The surface this binder covers is mostly helical, with a short stretch of loop, and it mixes acidic, basic and aromatic side chains. It belongs to a LysR family transcriptional regulator from Enterobacteriaceae, and the sequence may represent just one domain of that protein.

The target sequence is: MTLTQINSLLAVLDYGGFTEASKRLFMTQSAVSQAIAALEQELGVNILLRDRRKAIQLTTAGHRIVHHLRAINREVNAVKDIAEQEKQNP

The binder is a nanobody of 123 residues, whose three variable loops, CDR1, CDR2 and CDR3, sit on a supporting framework. It starts as: QVQLVESGGGLVQAGGSLRLSCAASGSSFSRAGMGWYRQAPGKERELVAAIISADQINYADSVKGRFTISRDNAKNTVYLQMNSLKPEDTAVYYCNFQKRPGIYYSGDDDDYWGKGTPVTVSS

Structure prediction before any mutation:
């Protein structure tokens, strides 16, 4: 499980699509899709619903997993923010 | 507020070269992520190349070995050197700036776009 996979999933959810997420992440649209598929394959469950007729939606397992992935993302961002502050105030 | 100005687009024959420039103004960008996207008529905007950090550069597979992204931090400018151009490279090329590259934050969009510069590659 990688930070790229977590960021890809959360960006798709928050920006409402793969195209919008890819723009925010400096990734191709296919790379975003592949990152999410790889995350689901490793976990052995689907997080996103596979219905192209509807907006992006979570499975039941997806709702529970995303809660924890958001916590992980917040801690990673906190670490990066501290590192950036130290570069400005060595 | 970040402002982006692209230049260097135009008409070129297949096999030719162009160099795109994107100058950023409005604040210091030495730690920002910068990239180039393109959009062909009737297609979605796609990543071409990005500099995420000093040692992280991403290219689309379709341009690897032909395009080179670089930046001049003193001028807050990113360049895209496009060699061995193909008709498939015909698109509007957009400069993109991210204040906090490699970090995802919900609800805060530090993402800025230029107006775009058209590139046409004739066969």
């Amino acid at each position: 499980m990688t930070l790229t996979q977590i960021n890809s999933l959360l960006a798709v959810l928050d920006y409402g699509g793969f195209t919008e997420a890819s723009k925010r992440l400096f990734m191709t649209q296919s790379a975003v899709s592949q990152a999410i598929a790889a995350l689901e394959q490793e976990l052995g469950v689907n997080i996103l619903l596979r219905d192209r007729r509807k907006a992006i939606q979570l499975t039941t397992a997806g709702h529970r997993i995303v809660h924890h992935l958001r916590a992980i993302n917040r801690e990673v961002n906190a670490v990066k923010d501290i590192a950036e502050q130290e570069k400005q105030n060595p | 507020q970040v402002q982006l100005v692209e230049s260097g687009g135009g008409l070129v024959q297949a096999g030719g070269s162009l160099r795109l420039s994107c100058a950023a103004s409005g604040s210091s960008f030495s730690r920002a992520g910068m990239g180039w996207y393109r959009q062909a008529p009737g297609k979605e905007r796609e990543l071409v190349a990005a500099i995420i950090s000093a040692d992280q550069i991403n290219y689309a597979d379709s341009v690897k070995g032909r395009f080179t992204i670089s930046r001049d931090n003193a001028k807050n400018t990113v360049y895209l050197q496009m060699n061995s151009l193909k008709p498939e490279d015909t698109a509007v090329y957009y400069c993109n700036f991210q204040k906090r590259p490699g970090i995802y934050y919900s609800g805060d969009d530090d993402d800025y776009w230029g107006k775009g510069t058209p590139v046409t590659v004739s066969s």

Residues are numbered sequentially along each chain, without an antibody numbering scheme. Every structure and every effect on binding described here is computed, not measured. Each mutant is built on the best design so far, which we call the baseline, and is compared with it. The first baseline is the starting nanobody, which cannot be placed on the target with any confidence.

Let's talk about G107S. It is predicted to hurt binding to the target. This substitution adds a small polar side chain to CDR3, where glycine gave the backbone unusual freedom. That freedom may be useful, but neither version settles into a reliable position on the target, so there are no contacts to test the idea against. We keep the starting design.

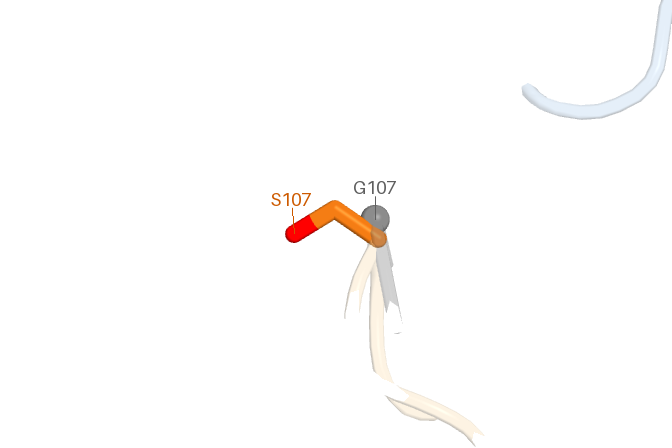
G107S in close-up, with no target residue near enough to draw; the close-ups show old side chains in gray, new ones in orange and target residues in blue. These views use one predicted model apiece and draw its polar contacts as dashes; only those that persist from model to model count as bonds in the text.

The binder bearing R100N+D111E is expected to engage the target less tightly than the baseline does. Both positions lie in CDR3: one loses a positive charge, and the other keeps its negative charge on a longer arm. The placement stays uncertain, and we cannot tell which substitution is responsible. Both are dropped.

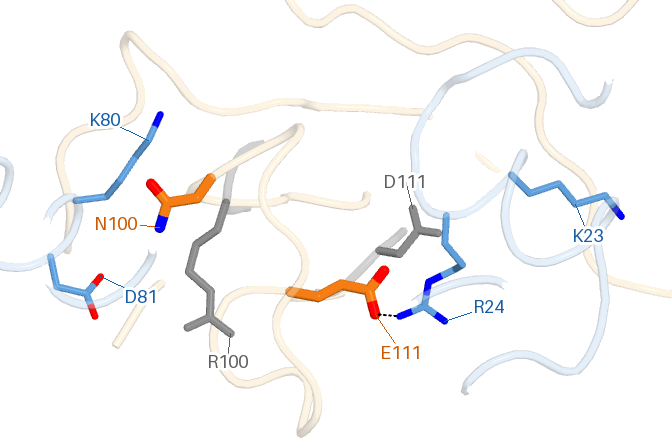
R100N+D111E, shown with target residues K23, R24, K80 and D81.

The CDR3 pair Q98R+Y105F weakens predicted binding. A neutral amide becomes a long cation, and a tyrosine loses its hydroxyl. Again there is no trustworthy arrangement of the two proteins from which to read a cause, and the baseline stands.

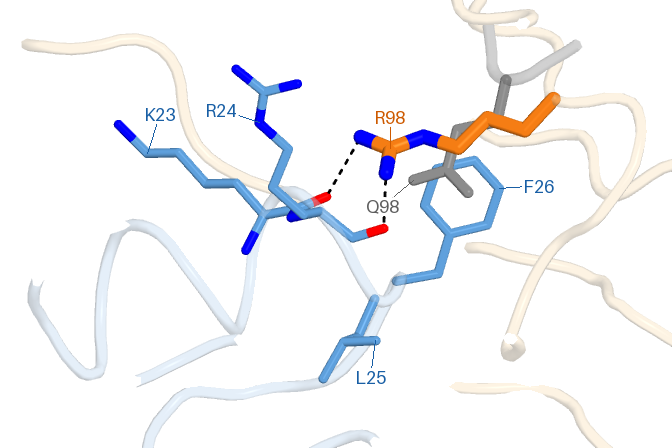
The Q98R substitution, with target residues K23, R24, L25 and F26.

After D111V, the binder is predicted to bind about as before. Replacing a CDR3 carboxylate with a small, branched hydrocarbon is a substantial chemical change, yet it leaves the nanobody without a well-defined place on the target. The substitution is not adopted here.

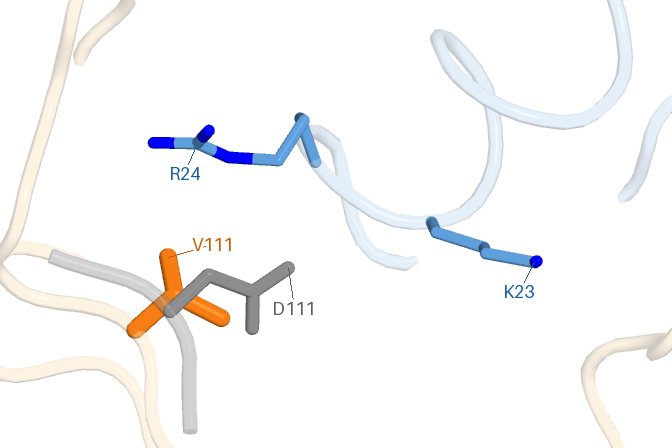
D111V, shown with target residues K23 and R24.

Let's talk about N96G+Y104I. In the model, it hurts binding. The pair removes a side chain at the base of CDR3 and trades an aromatic ring further along the loop for an aliphatic group. With the docking still unresolved, the loss cannot be traced to either position, and the starting design remains the baseline.

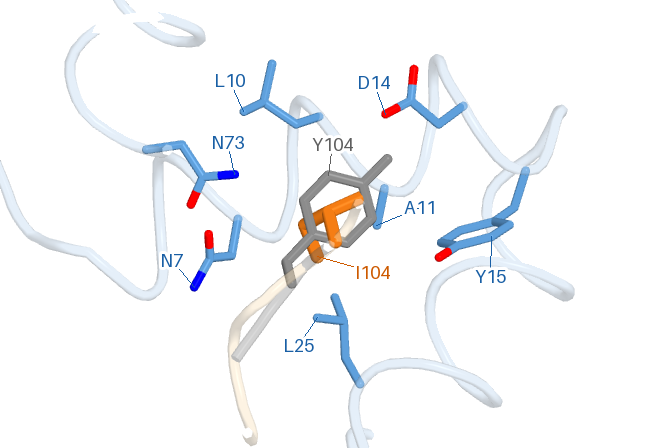
The Y104I substitution, with target residues N7, L10, A11, D14, Y15, L25 and N73.

The binder bearing Y105R+S106K is predicted to engage the target more tightly than the baseline does. It also takes up a definite position, so we can now read contacts. In CDR3, R105 forms a salt bridge with the target's D81 and rests against its N77, while K106 lies against the target's D14.

Two long, positive side chains have thus replaced neutral ones, and each sits beside an acidic target residue. Charge complementarity is a reasonable explanation, although this mutant cannot divide the credit between the substitutions. Both are carried forward in the new baseline.

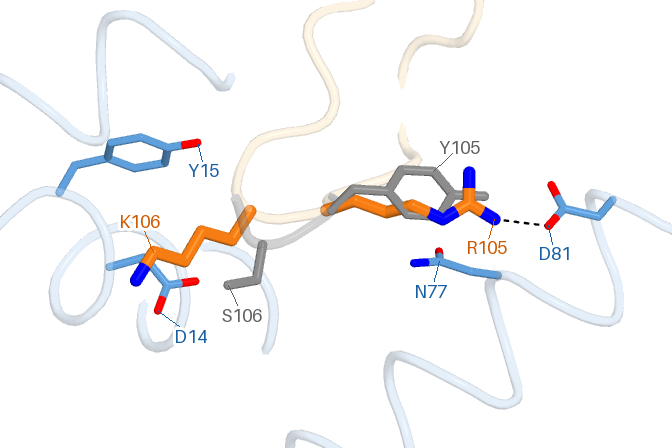
Y105R+S106K, shown with target residues D14, Y15, N77 and D81.

The CDR3 substitution G102D greatly strengthens predicted binding. The contacts do little to explain why. Binder position 102 makes a backbone hydrogen bond to the target's K80 both before and after, and the binder's R105 actually loses its contact with the target's N77.

A negative charge near that lysine may be favorable, or replacing glycine may steady the loop in a useful shape. Both are inferences, and no salt bridge from the new aspartate appears. G102D joins Y105R+S106K in the baseline.

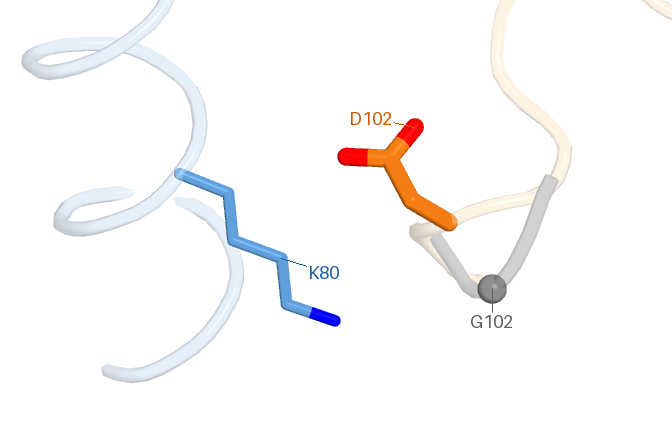
G102D, shown with target residue K80.

After Q98L, the binder is expected to bind much more loosely. In the baseline, Q98 of CDR3 hydrogen-bonds to the target's R24, including its backbone, and also lies against the target's F26. Leucine keeps the contact with F26, but its side chain has no polar atoms, and the hydrogen bonds disappear. The binder's framework residue L47 loses touch with F26 as well.

Leucine might look like a natural neighbor for an aromatic ring, but this position seems to need the amide, which can both donate and accept hydrogen bonds. Q98 stays.

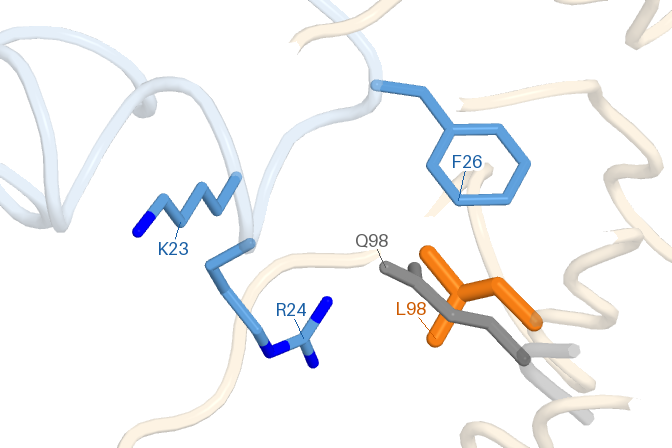
Q98L, shown with target residues K23, R24 and F26.

Let's talk about R105E. It is predicted to hurt binding badly. Reversing this CDR3 charge removes the salt bridge to the target's D81, along with a backbone hydrogen bond to its R24. The glutamate instead lies against the target's R74 and hydrogen-bonds to N77.

The disturbance spreads. The binder's D102 and Y104 lose their backbone hydrogen bonds to the target's K80 and N77, respectively, and its L47 parts from the target's T28. In CDR1, S30 gains a contact with the target's E84 and R31 gains hydrogen bonds to N77, but these evidently do not compensate. The pattern suggests that the arginine's pairing with D81 helps hold the whole loop in register, and we keep R105.

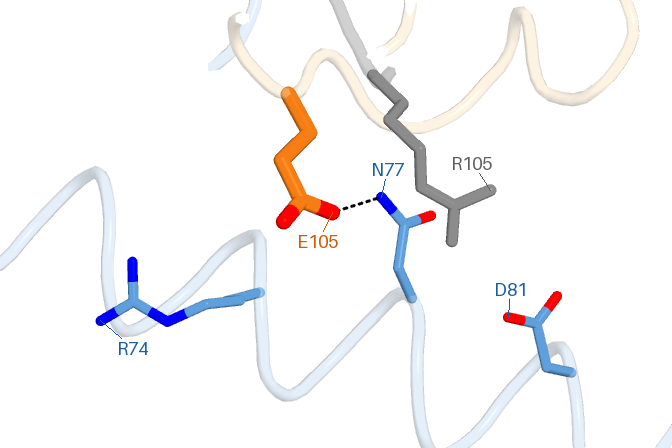
R105E, shown with target residues R74, N77 and D81.

The binder bearing I52M is modelled as engaging the target far less tightly than the baseline does. This CDR2 position touches the target's F26 with either side chain, but with methionine the binder's L47 no longer reaches that ring.

Both residues are hydrophobic, so shape is the likelier issue. Isoleucine is compact and branched, whereas methionine is longer and more flexible and may disturb the fit around F26. That is only a partial explanation for so large a loss. I52 is retained.

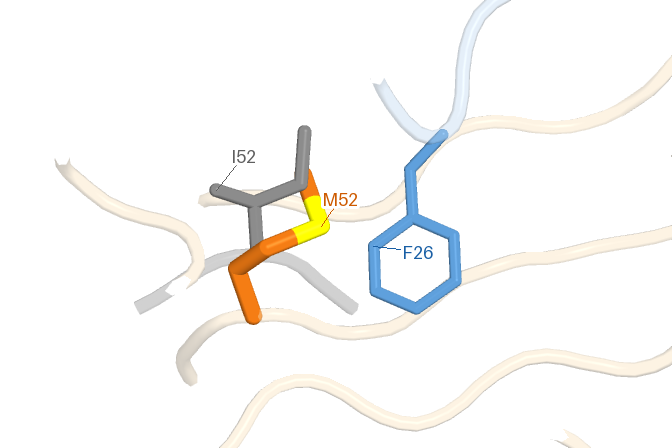
I52M, shown with target residue F26.

The CDR3 substitution K106Q weakens computed binding. Glutamine lies against the target's D14 just as lysine does, so the contact survives while the positive charge goes. The simplest inference is that attraction to the aspartate matters even without a defined salt bridge. This mutant also shows that lysine contributes something in its own right, having arrived together with R105. It stays in the baseline.

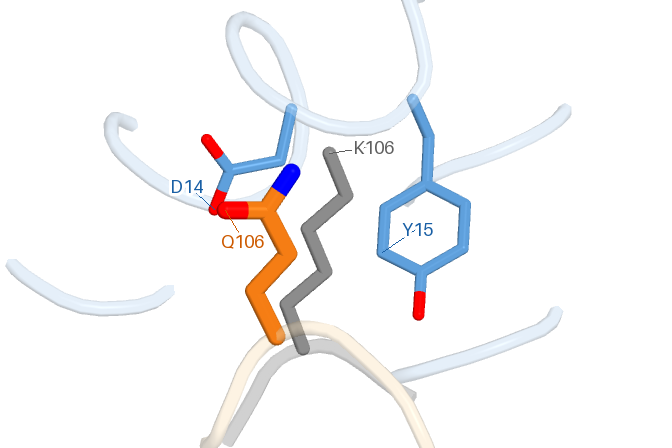
K106Q, shown with target residues D14 and Y15.

After I103L, the binder is predicted to bind about as well as before. Isoleucine at this CDR3 position rests against the target's N77 and K80, and leucine keeps only the N77 contact. The two side chains are equal in size and differ in branching, which this spot appears to tolerate. With no clear gain, I103 remains.

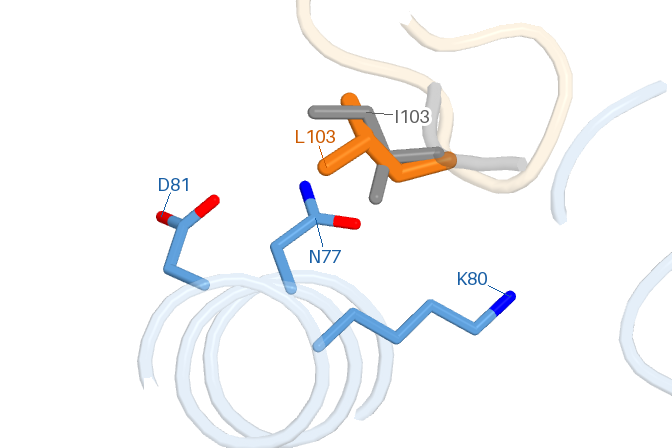
I103L, shown with target residues N77, K80 and D81.

Let's talk about G35M+D102Q. It is expected to hurt binding severely. In the baseline, G35 of CDR1 just grazes the target's F26, and D102 of CDR3 makes its backbone hydrogen bond to the target's K80. The mutant can no longer be placed reliably at all.

Methionine could crowd the space that glycine leaves for F26, and glutamine could forfeit a helpful negative charge near K80. Either or both might be responsible, and neither is kept.

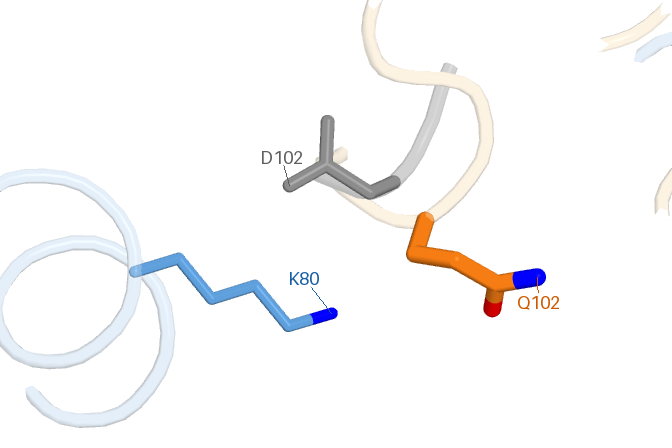
The D102Q substitution, with target residue K80.

The binder bearing R31Y is predicted to engage the target much less tightly than the baseline does. R31, in CDR1, forms a salt bridge with the target's E84, though it also sits close to the like charge of the target's K87. Tyrosine removes that possible repulsion but makes no lasting contact with the target. The salt bridge appears to be worth considerably more than the nearby lysine costs, so R31 stays.

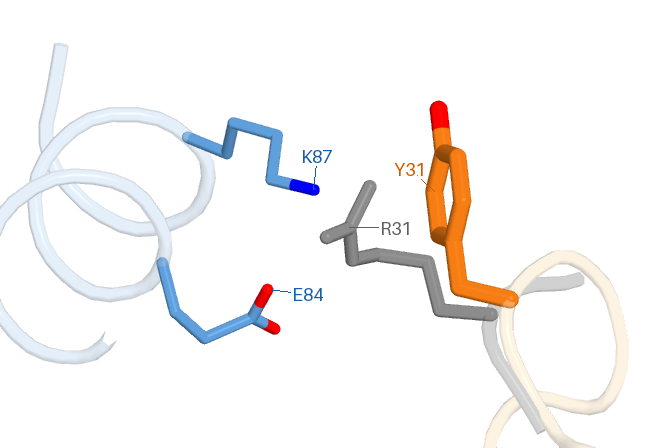
R31Y, shown with target residues E84 and K87.

The CDR3 pair R100M+I103H sharply weakens predicted binding. R100 forms a salt bridge with the target's D81 and lies against E84, whereas methionine finds no stable partner. At binder position 103, histidine keeps the contact with the target's K80, gives up N77 and adds a backbone hydrogen bond to R24. Elsewhere, the binder's R105 regains the target's N77, and its L47 loses the target's T28.

The missing salt bridge is a plausible cause, but histidine changes the contacts too, and the two effects cannot be separated. The baseline is unchanged.

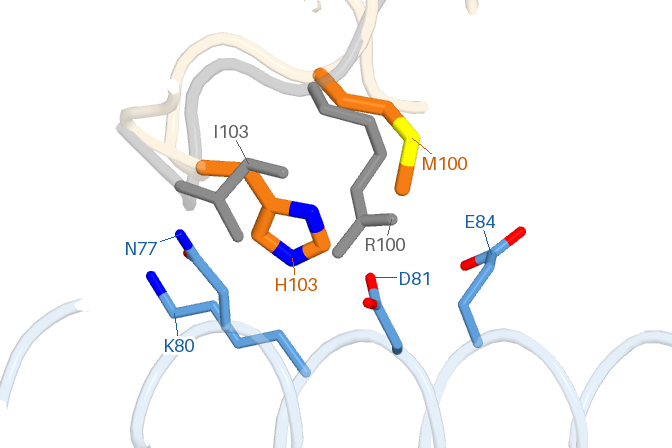
R100M+I103H, shown with target residues N77, K80, D81 and E84.

After D111V, made this time on the baseline carrying G102D+Y105R+S106K, the binder is predicted to bind more tightly. The aspartate has no steady contact with the target, while valine settles against the target's R24. An acid might seem the obvious partner for arginine, but arginine also has a hydrocarbon stem that a nonpolar group can lean on.

The same substitution made little difference in the starting design, perhaps because such a contact only helps once the rest of the loop is seated. Here it is carried forward.

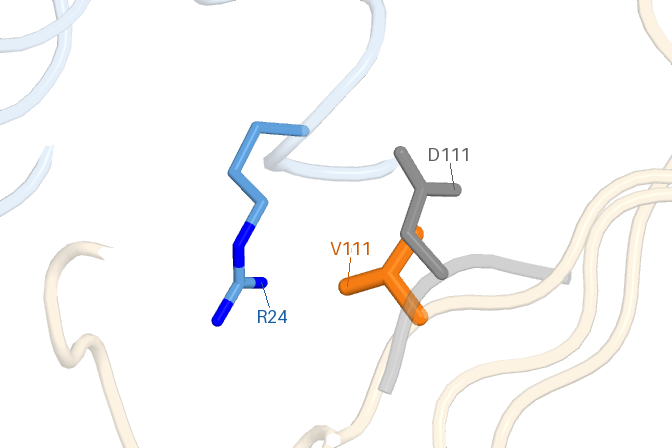
D111V, shown with target residue R24.

The best design overall is therefore G102D+Y105R+S106K+D111V, with all its substitutions in CDR3. Its predicted binding is far better than that of the starting nanobody, and its interface is modelled with confidence.

Its sequence is: QVQLVESGGGLVQAGGSLRLSCAASGSSFSRAGMGWYRQAPGKERELVAAIISADQINYADSVKGRFTISRDNAKNTVYLQMNSLKPEDTAVYYCNFQKRPDIYRKGDDDVYWGKGTPVTVSS

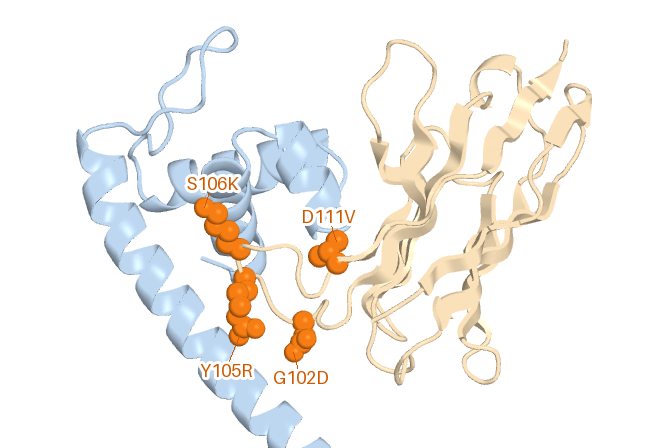
The whole final complex, with the target in pale blue, the binder in pale orange and the side chains that differ from the start as orange spheres.

What does this target want from a binder? The predictions favor positive side chains facing its acidic residues: arginine at binder position 31 for E84, arginine at 105 for D81, and lysine at 106 beside D14. R100 also pairs with D81, although it was never changed alone. Near the target's K80 they favor aspartate over glycine at 102, with either isoleucine or leucine at 103. At the target's R24 they favor the hydrogen-bonding amide of Q98 and a small nonpolar residue at 111.

The target's F26 appears to need a close-fitting surround, supplied by the binder's Y37, L47, A50, I52, N96 and Q98, with N58 hydrogen-bonding to its backbone. The binder's Y104 lies against the target's N7, L10, A11, Y15 and R24 and hydrogen-bonds to D14, which suggests keeping a large, polar aromatic there, though no mutant isolates its contribution.

The predictions argue against removing or reversing the positive charges that face the acids, making position 98 purely hydrophobic, or exchanging the branched side chain at 52 for a longer, flexible one. They also favor judging a substitution in the design that will carry it, since one that does little in an unsettled binder can help in a well-seated one.